Designing a minibinder against a Ralstonia pickettii DUF6573 family protein

The binder covers a surface of this DUF6573 family protein where helices, strands and loops meet. Aliphatic and aromatic side chains form a hydrophobic patch there, accompanied by charged arginine, lysine and glutamate residues.

Target sequence: MQGDLFPKEFRQSVETTLCVGESRAKQIADRVLVPVSEALSRECAFKVPVALSSAAWEECVEWAEATTQEALWGVLFAALGAIRGMDRKTDSADFEVQRVASAEASASPVRLKVIVGPGDKREPVLTIYLADEV

The starting design is a helical minibinder of 89 residues: MEEKKEKKEEKEEEKAEKELEEKVEKAIKEGKSPMEIIQIIIDAQSRPALLRRIRYLRKLGYSKEEIIKQAKKYFPDLLEEVLEELEKQ

All structures and effects described here come from a model that predicts structure, and real binding may differ. At the start, the binder's helix 2 supplies most of the contacts. Each mutant is compared with the parent sequence, meaning the best design so far.

What does A49F+R53F do in helix 2? Binder A49 only grazes target E43 and F77, while R53 rests against F77. Computed binding goes down, and the pair is dropped. F49 reaches target C44, A45, W73, F77 and L80, and F53 meets W73 and F77. Wider hydrophobic contact is not enough here. Crowding is a possible cause, but neither replacement can be blamed separately.

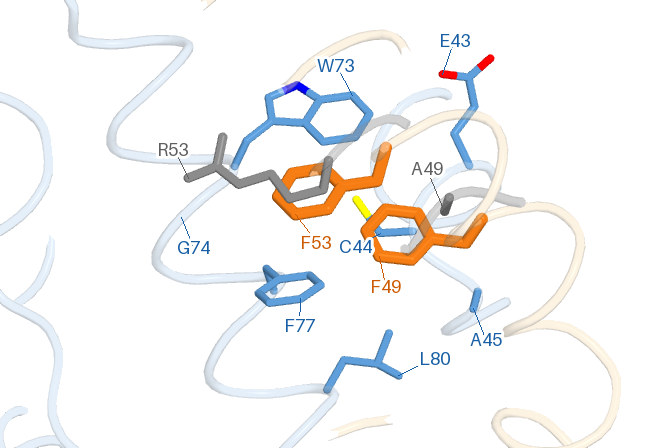
A49F+R53F near target C44, W73, F77 and L80, with old side chains in gray, new ones in orange and target residues in blue. Only one of the repeated predictions is pictured each time, with dashes for its possible hydrogen bonds; only those that persist from model to model count as bonds in the text.

How does M35F fare? This helix 2 methionine lies against target I83, M86, D91, S92 and V116. Predicted affinity holds about level, so methionine stays. The ring touches target M86, R88, D91 and V116, which suggests that either large nonpolar side chain can serve here.

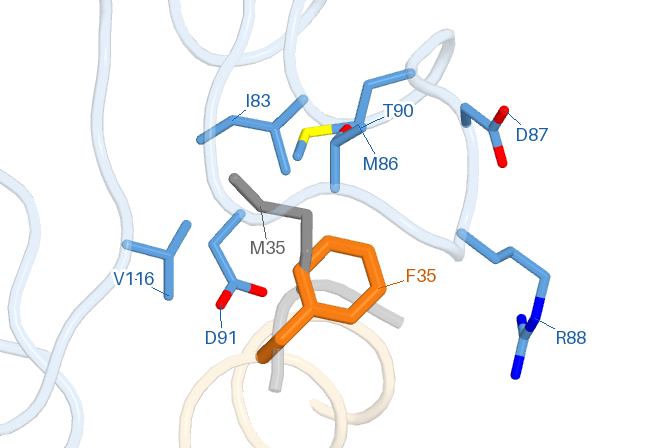
M35F beside target I83, M86, R88, D91 and V116.

What happens with I28L+R52E? Binder I28 in helix 1 contacts target P7, and R52 in helix 2 brushes target E43. The mutant is inferior by the score and is set aside. L28 meets target L5 instead, and E52 has no lasting partner, although binder P34 and A49 gain contacts with target F6 and C44, respectively. A glutamate near target E43 may be repelled, but the pair does not isolate that effect.

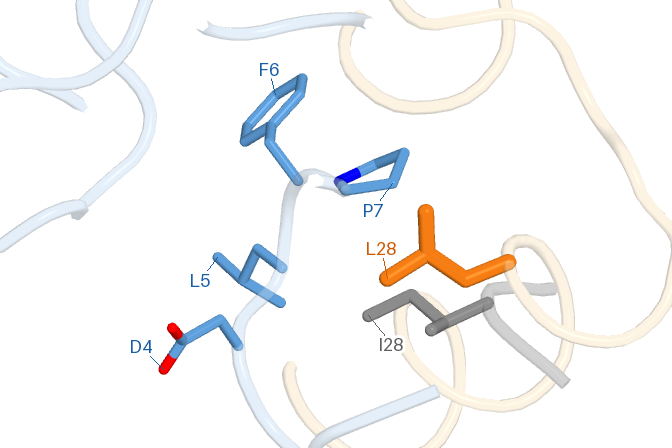
I28L next to target D4, L5, F6 and P7.

What comes of I37V+R53E, both in helix 2? Binder I37 has no consistent contact with the target, whereas R53 leans on target F77. The pair is predicted to diminish binding and is not kept. The model cannot place this mutant with confidence, so there are no reliable contacts to explain the result.

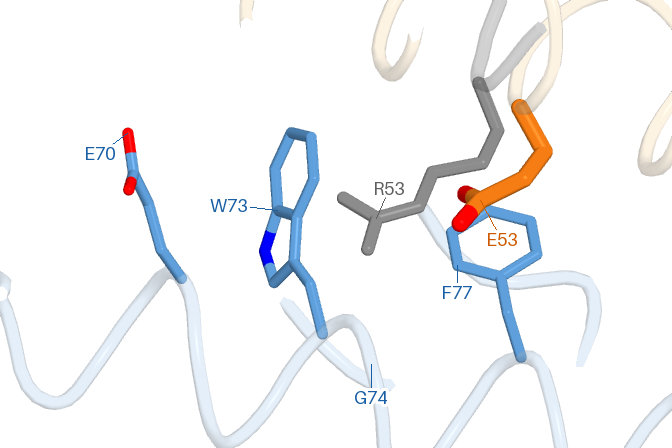
R53E, overlaid on the parent's pose, with target E70, W73, G74 and F77.

Does E36L change anything? The helix 2 glutamate makes only glancing contact with target R88. Computed binding is essentially unchanged, and the parent sequence stands. Leucine skims R88 just as lightly, so this position is probably too peripheral for its charge to matter much.

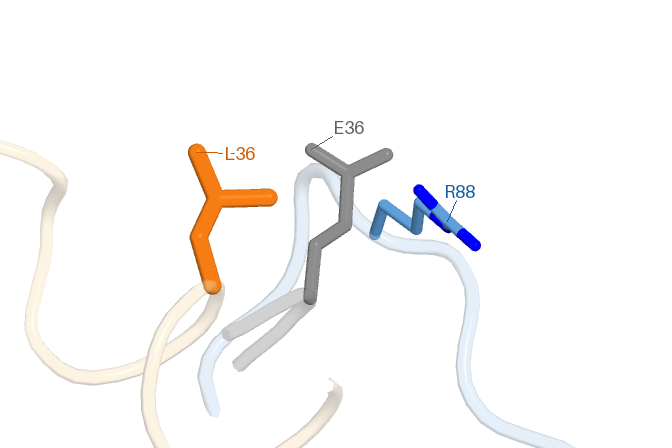
E36L alongside target R88.

What about two loop replacements, S33T+F75P? Binder S33 has no regular partner on the target, while F75 covers target L80, G81 and R84. The mutant is about equal by the score and is not adopted. T33 just reaches target R88, P75 retains only G81, and binder R53 leaves target F77. The contacts do not explain why these losses cost so little.

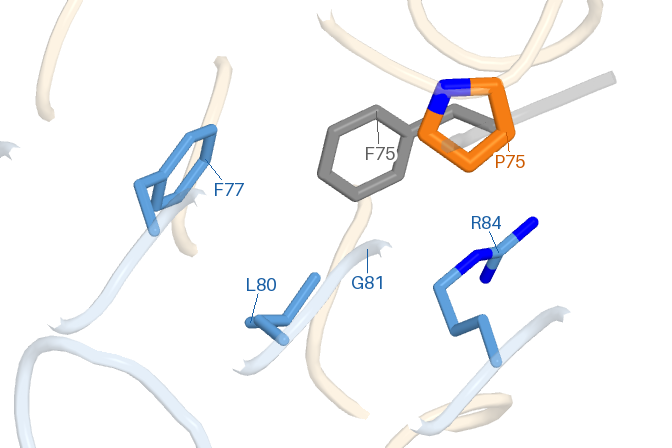
F75P with target F77, L80, G81 and R84.

And F75A by itself? It removes the same loop ring from target L80, G81 and R84. Predicted affinity falls, so phenylalanine remains. Alanine touches target F77 instead. Lost packing may contribute, but cannot be the whole reason, since the proline mutant also lacks the ring. Proline's rigidity, or the accompanying S33T, might compensate in that case.

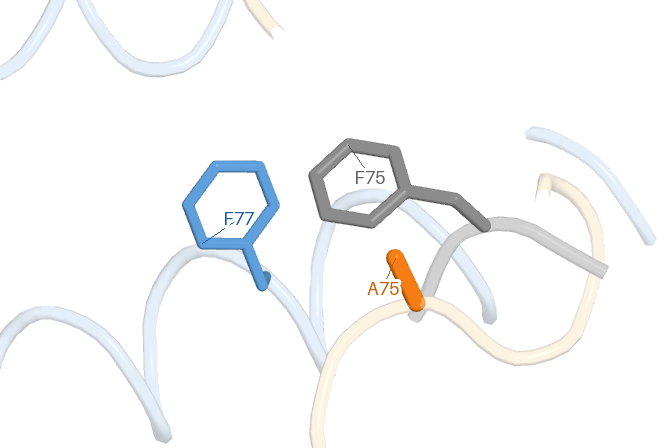
F75A near target F77, with the parent binder overlaid on the mutant's pose.

How does A49E+F75L compare? Binder A49 in helix 2 lightly touches target E43 and F77, and the loop residue F75 sits on target L80, G81 and R84. Computed binding goes down, and both replacements are discarded. No trustworthy arrangement of the complex emerges. An acid near target E43 could be unfavorable, though its effect cannot be separated from that of the leucine.

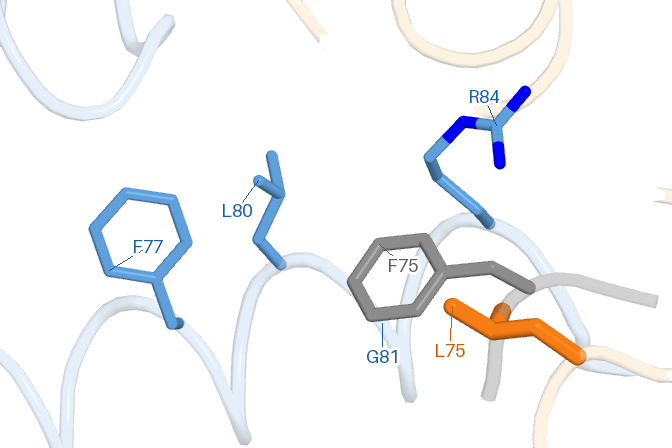
F75L, superimposed on the parent's pose, beside target F77, L80, G81 and R84.

What is the effect of Q45F in helix 2? The binder's glutamine lies along target A45 and K47. Predicted affinity hardly moves, and the parent sequence is retained. Phenylalanine has the same partners, suggesting that the polar amide is dispensable and that a ring adds little.

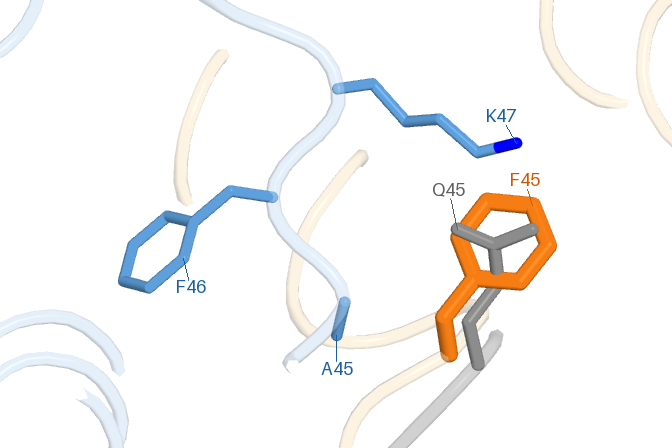
Binder Q45F against target A45, F46 and K47.

What follows from Y74G in helix 3? The tyrosine rests on target G81. This replacement is predicted to boost binding greatly, and the mutant becomes the parent sequence. The backbone of binder G74 now forms a hydrogen bond with target R84, and binder L20 gains contact with target K47. Removing a bulky ring may let the binder settle more favorably, or glycine's flexibility may turn the backbone toward the arginine.

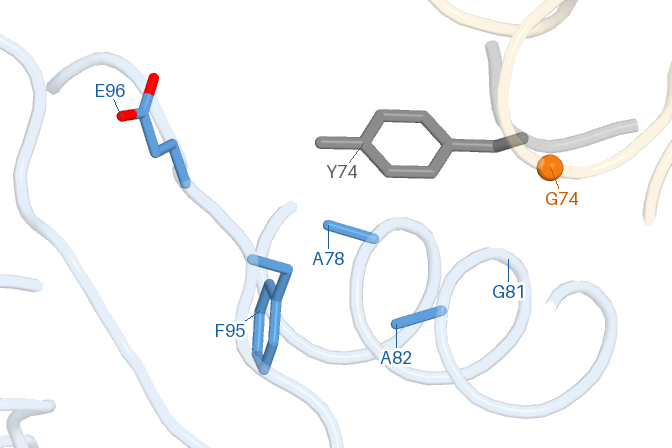
Y74G near target A78, G81, A82, F95 and E96.

With G74 in place, what does the charge reversal E17K do? Binder E17 in helix 1 forms a salt bridge with target K47. Computed binding stays about the same, and E17 is kept. The lysine finds no stable partner, and binder L20 leaves K47. Meanwhile, binder S33 and Q39 gain hydrogen bonds to the backbone of target R88 and M86, respectively, and binder E36 meets R88. These gains may offset the lost bridge.

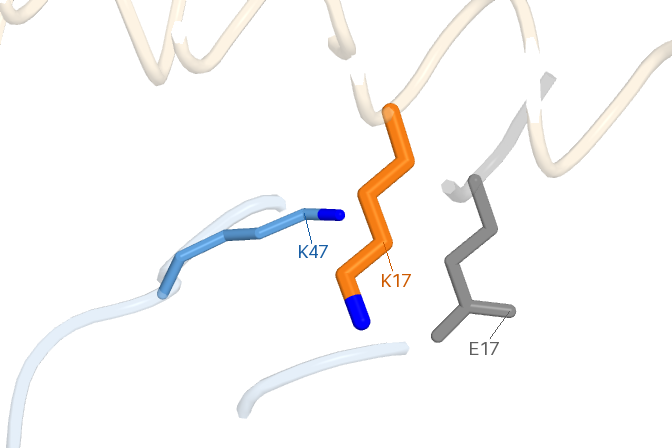
E17K shown with target K47.

How does L20Q turn out? This helix 1 leucine lies against target K47. Predicted affinity falls sharply, and leucine stays. Glutamine scarcely reaches K47, although binder D43 gains a salt bridge with target R84. The previous mutant loses the leucine's contact with K47 at no clear cost, so that loss is an incomplete explanation. A polar side chain may also disturb the binder's own packing.

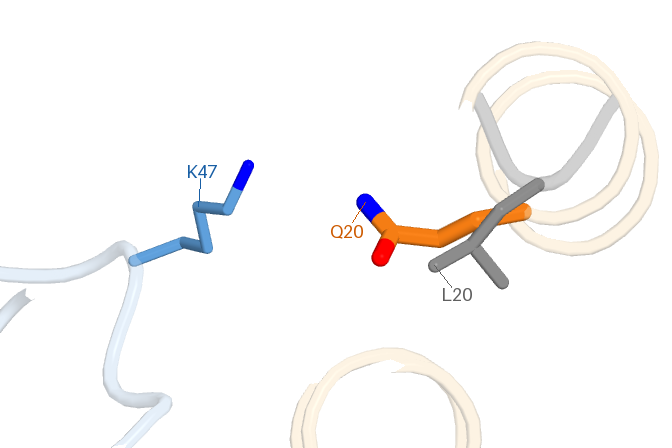
L20Q beside target K47, with the parent binder superimposed on the mutant's pose.

What does R52T+R53K bring to helix 2? In the current parent sequence, R52 donates a hydrogen bond to the backbone of target E43, and R53 lies on target W73 and F77. The mutant is far inferior by the score and is dropped. T52 only grazes W73, K53 keeps just F77, and the binder shifts position. Binder Q39 gains a hydrogen bond to the backbone of target M86, and binder D43 a salt bridge with target R84. Arginine's reach and flat guanidinium group probably suit this surface, though either replacement could drive the loss.

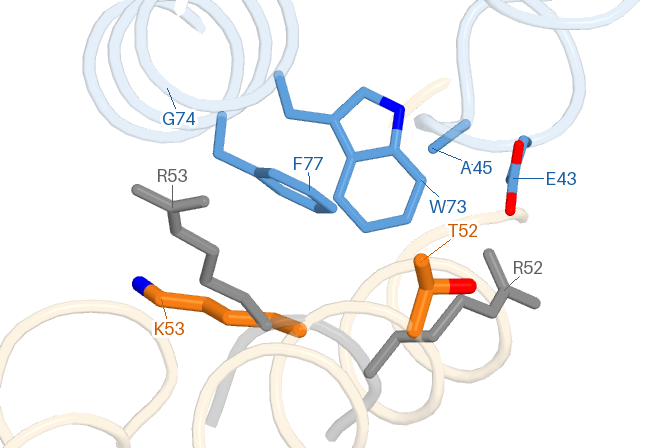
R52T+R53K among target E43, A45, W73 and F77.

And R53Y+Y56K, on the same helix? Both original residues contact target W73, and R53 also touches F77. Predicted affinity is little changed, so the parent sequence carries on. Y53 covers both target rings, and K56 still meets W73. Tyrosine's flat face and lysine's hydrocarbon stem plausibly preserve the packing.

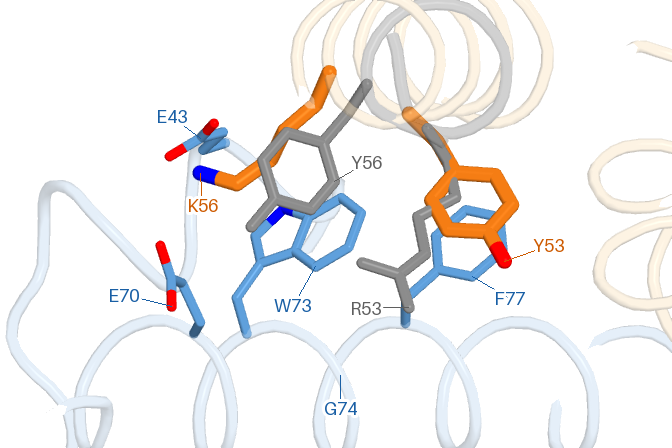
R53Y+Y56K near target E70, W73 and F77.

What results from I42V+Q45L in helix 2? Binder I42 contacts target L80, I83 and R84, while binder Q45 contacts target A45 and K47. Computed binding goes up, and both replacements join Y74G in the parent sequence. V42 nestles against target F46, L80 and I83, L45 keeps the glutamine's partners, and binder L20 loses its contact with K47. The smaller valine may fit more closely, and leucine may suit the nonpolar stem of K47, but neither earns the credit alone.

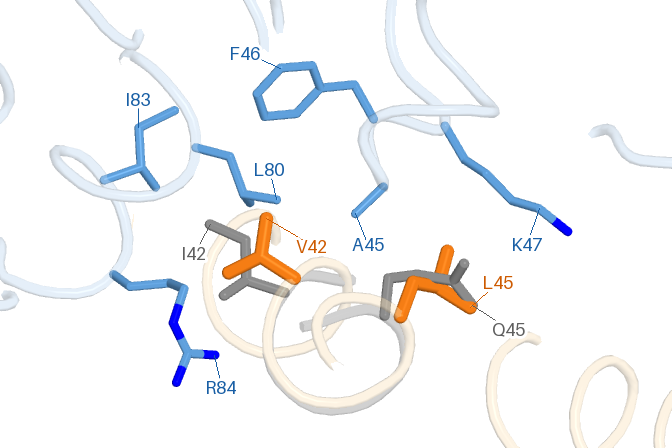
I42V+Q45L with target A45, F46, K47, L80, I83 and R84.

How does A49Q+Y56F perform? In helix 2, A49 now sits against target C44, and Y56 touches target E70 and W73, with a hydrogen bond to E70. The pair is predicted to diminish binding greatly and is rejected. Q49 bonds to the backbone of target E43 and touches L80. F56 keeps its neighbors but lacks the hydroxyl for a hydrogen bond. Binder P34, I37 and I38 lose target G117, P124 and V48, respectively, while P34 gains target F10 and binder D43 pairs with target R84. The larger residue at 49 may unseat the helix, compounding the lost bond.

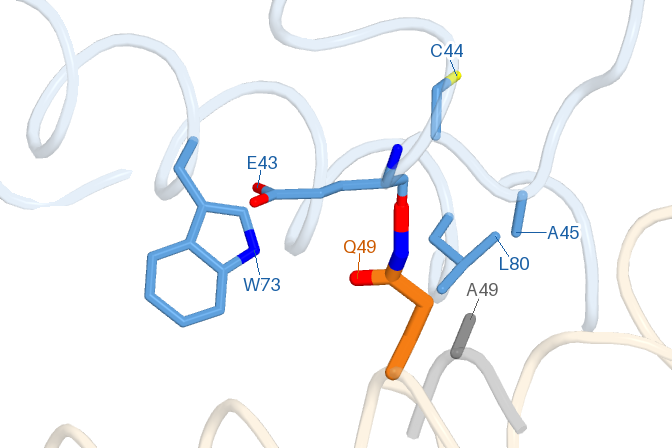
A49Q amid target E43, C44, A45, W73 and L80.

What difference does P34N+R53Y make in helix 2? Binder P34 rests on target G117 and P124, and R53 on target W73 and F77. The mutant is roughly level by the score and is not carried forward. N34 keeps only P124, while Y53 retains both rings. Binder A49 gains target F77, and target E70 gains packing from binder L60 and a hydrogen bond from binder Y62. Gains and losses may balance, with tyrosine again appearing acceptable at 53.

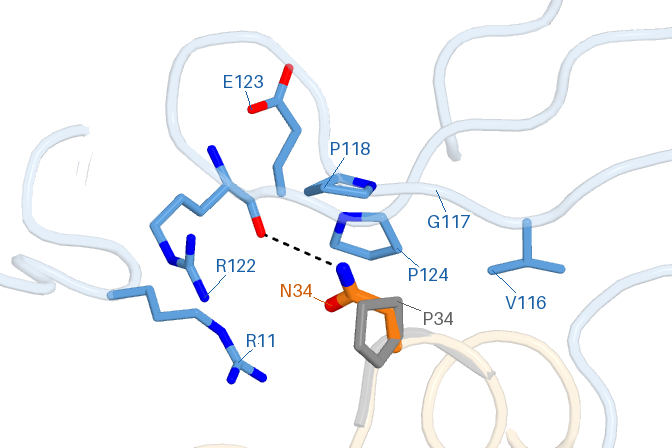
P34N near target V116, G117, P118 and P124.

What does A49Q do alone? The helix 2 alanine is in contact with target C44. Predicted affinity falls, and alanine is retained. Glutamine touches target C44 and L80 and forms a hydrogen bond with the backbone of E43, but binder V42 loses target F46. A longer side chain probably props the helix away from the hydrophobic patch. The drop is smaller than with A49Q+Y56F, suggesting that Y56F adds a cost in that pair.

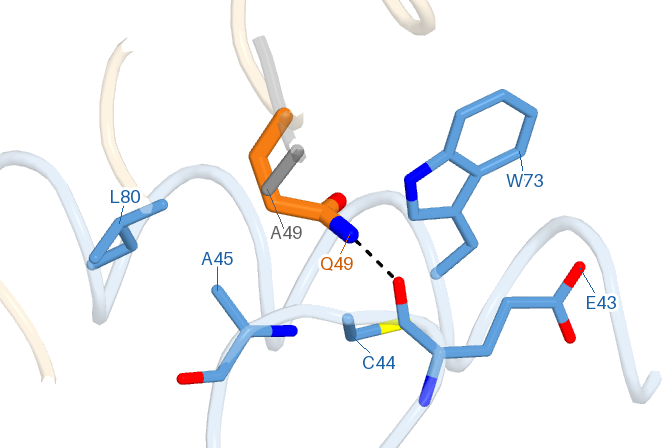
A49Q as a single replacement, beside target E43, C44 and L80.

The best design overall carries I42V+Q45L+Y74G. It is far superior to the start by the score, and its interface is predicted with confidence.

Final sequence: MEEKKEKKEEKEEEKAEKELEEKVEKAIKEGKSPMEIIQIIVDALSRPALLRRIRYLRKLGYSKEEIIKQAKKGFPDLLEEVLEELEKQ

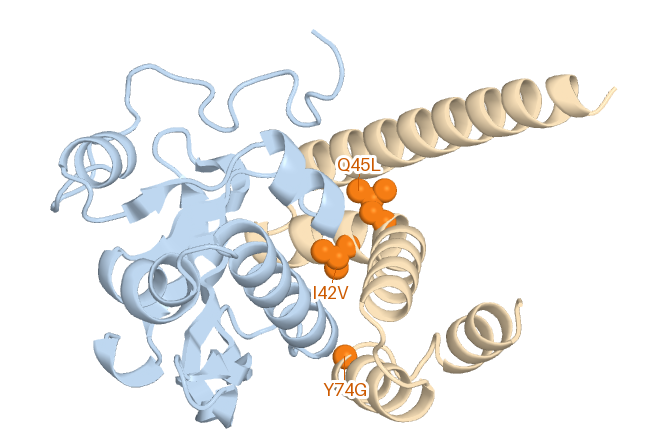
The whole final complex, with the target in pale blue, the binder in pale orange and the replacements I42V+Q45L+Y74G as orange spheres.

What, then, does this target want from a binder? The predictions favor a helix with a nonpolar face of well-matched sizes. Binder P34, M35, I37 and I38 together cover the target strand residues V116, G117, P124 and L126. V42 meets target F46, L80 and I83, and L45 lies along target A45 and K47, with these two aliphatic residues favored as a pair. Binder position 49 appears to need a small side chain such as alanine.

Around that face, the modelled interface uses long or flat side chains. Binder R52 pairs with target E43, arginine or tyrosine at 53 covers target W73 and F77, and Y56 offers its hydroxyl to target E70. Target R84 receives hydrogen bonds from binder S46 and the G74 backbone, a salt bridge from binder D77 and packing from binder F75. Glycine at binder position 74 gives the largest predicted gain.

In the binder, the predictions argue against restoring tyrosine at 74, enlarging the residue at 49, putting glutamine at 20 or alanine at 75, and exchanging the arginines at 52 and 53 for threonine and lysine. Mutants with glutamate at 49, 52 or 53 are also disfavored, though each carries a second replacement. Added contacts alone are a poor guide, since several mutants gain them while computed binding goes down.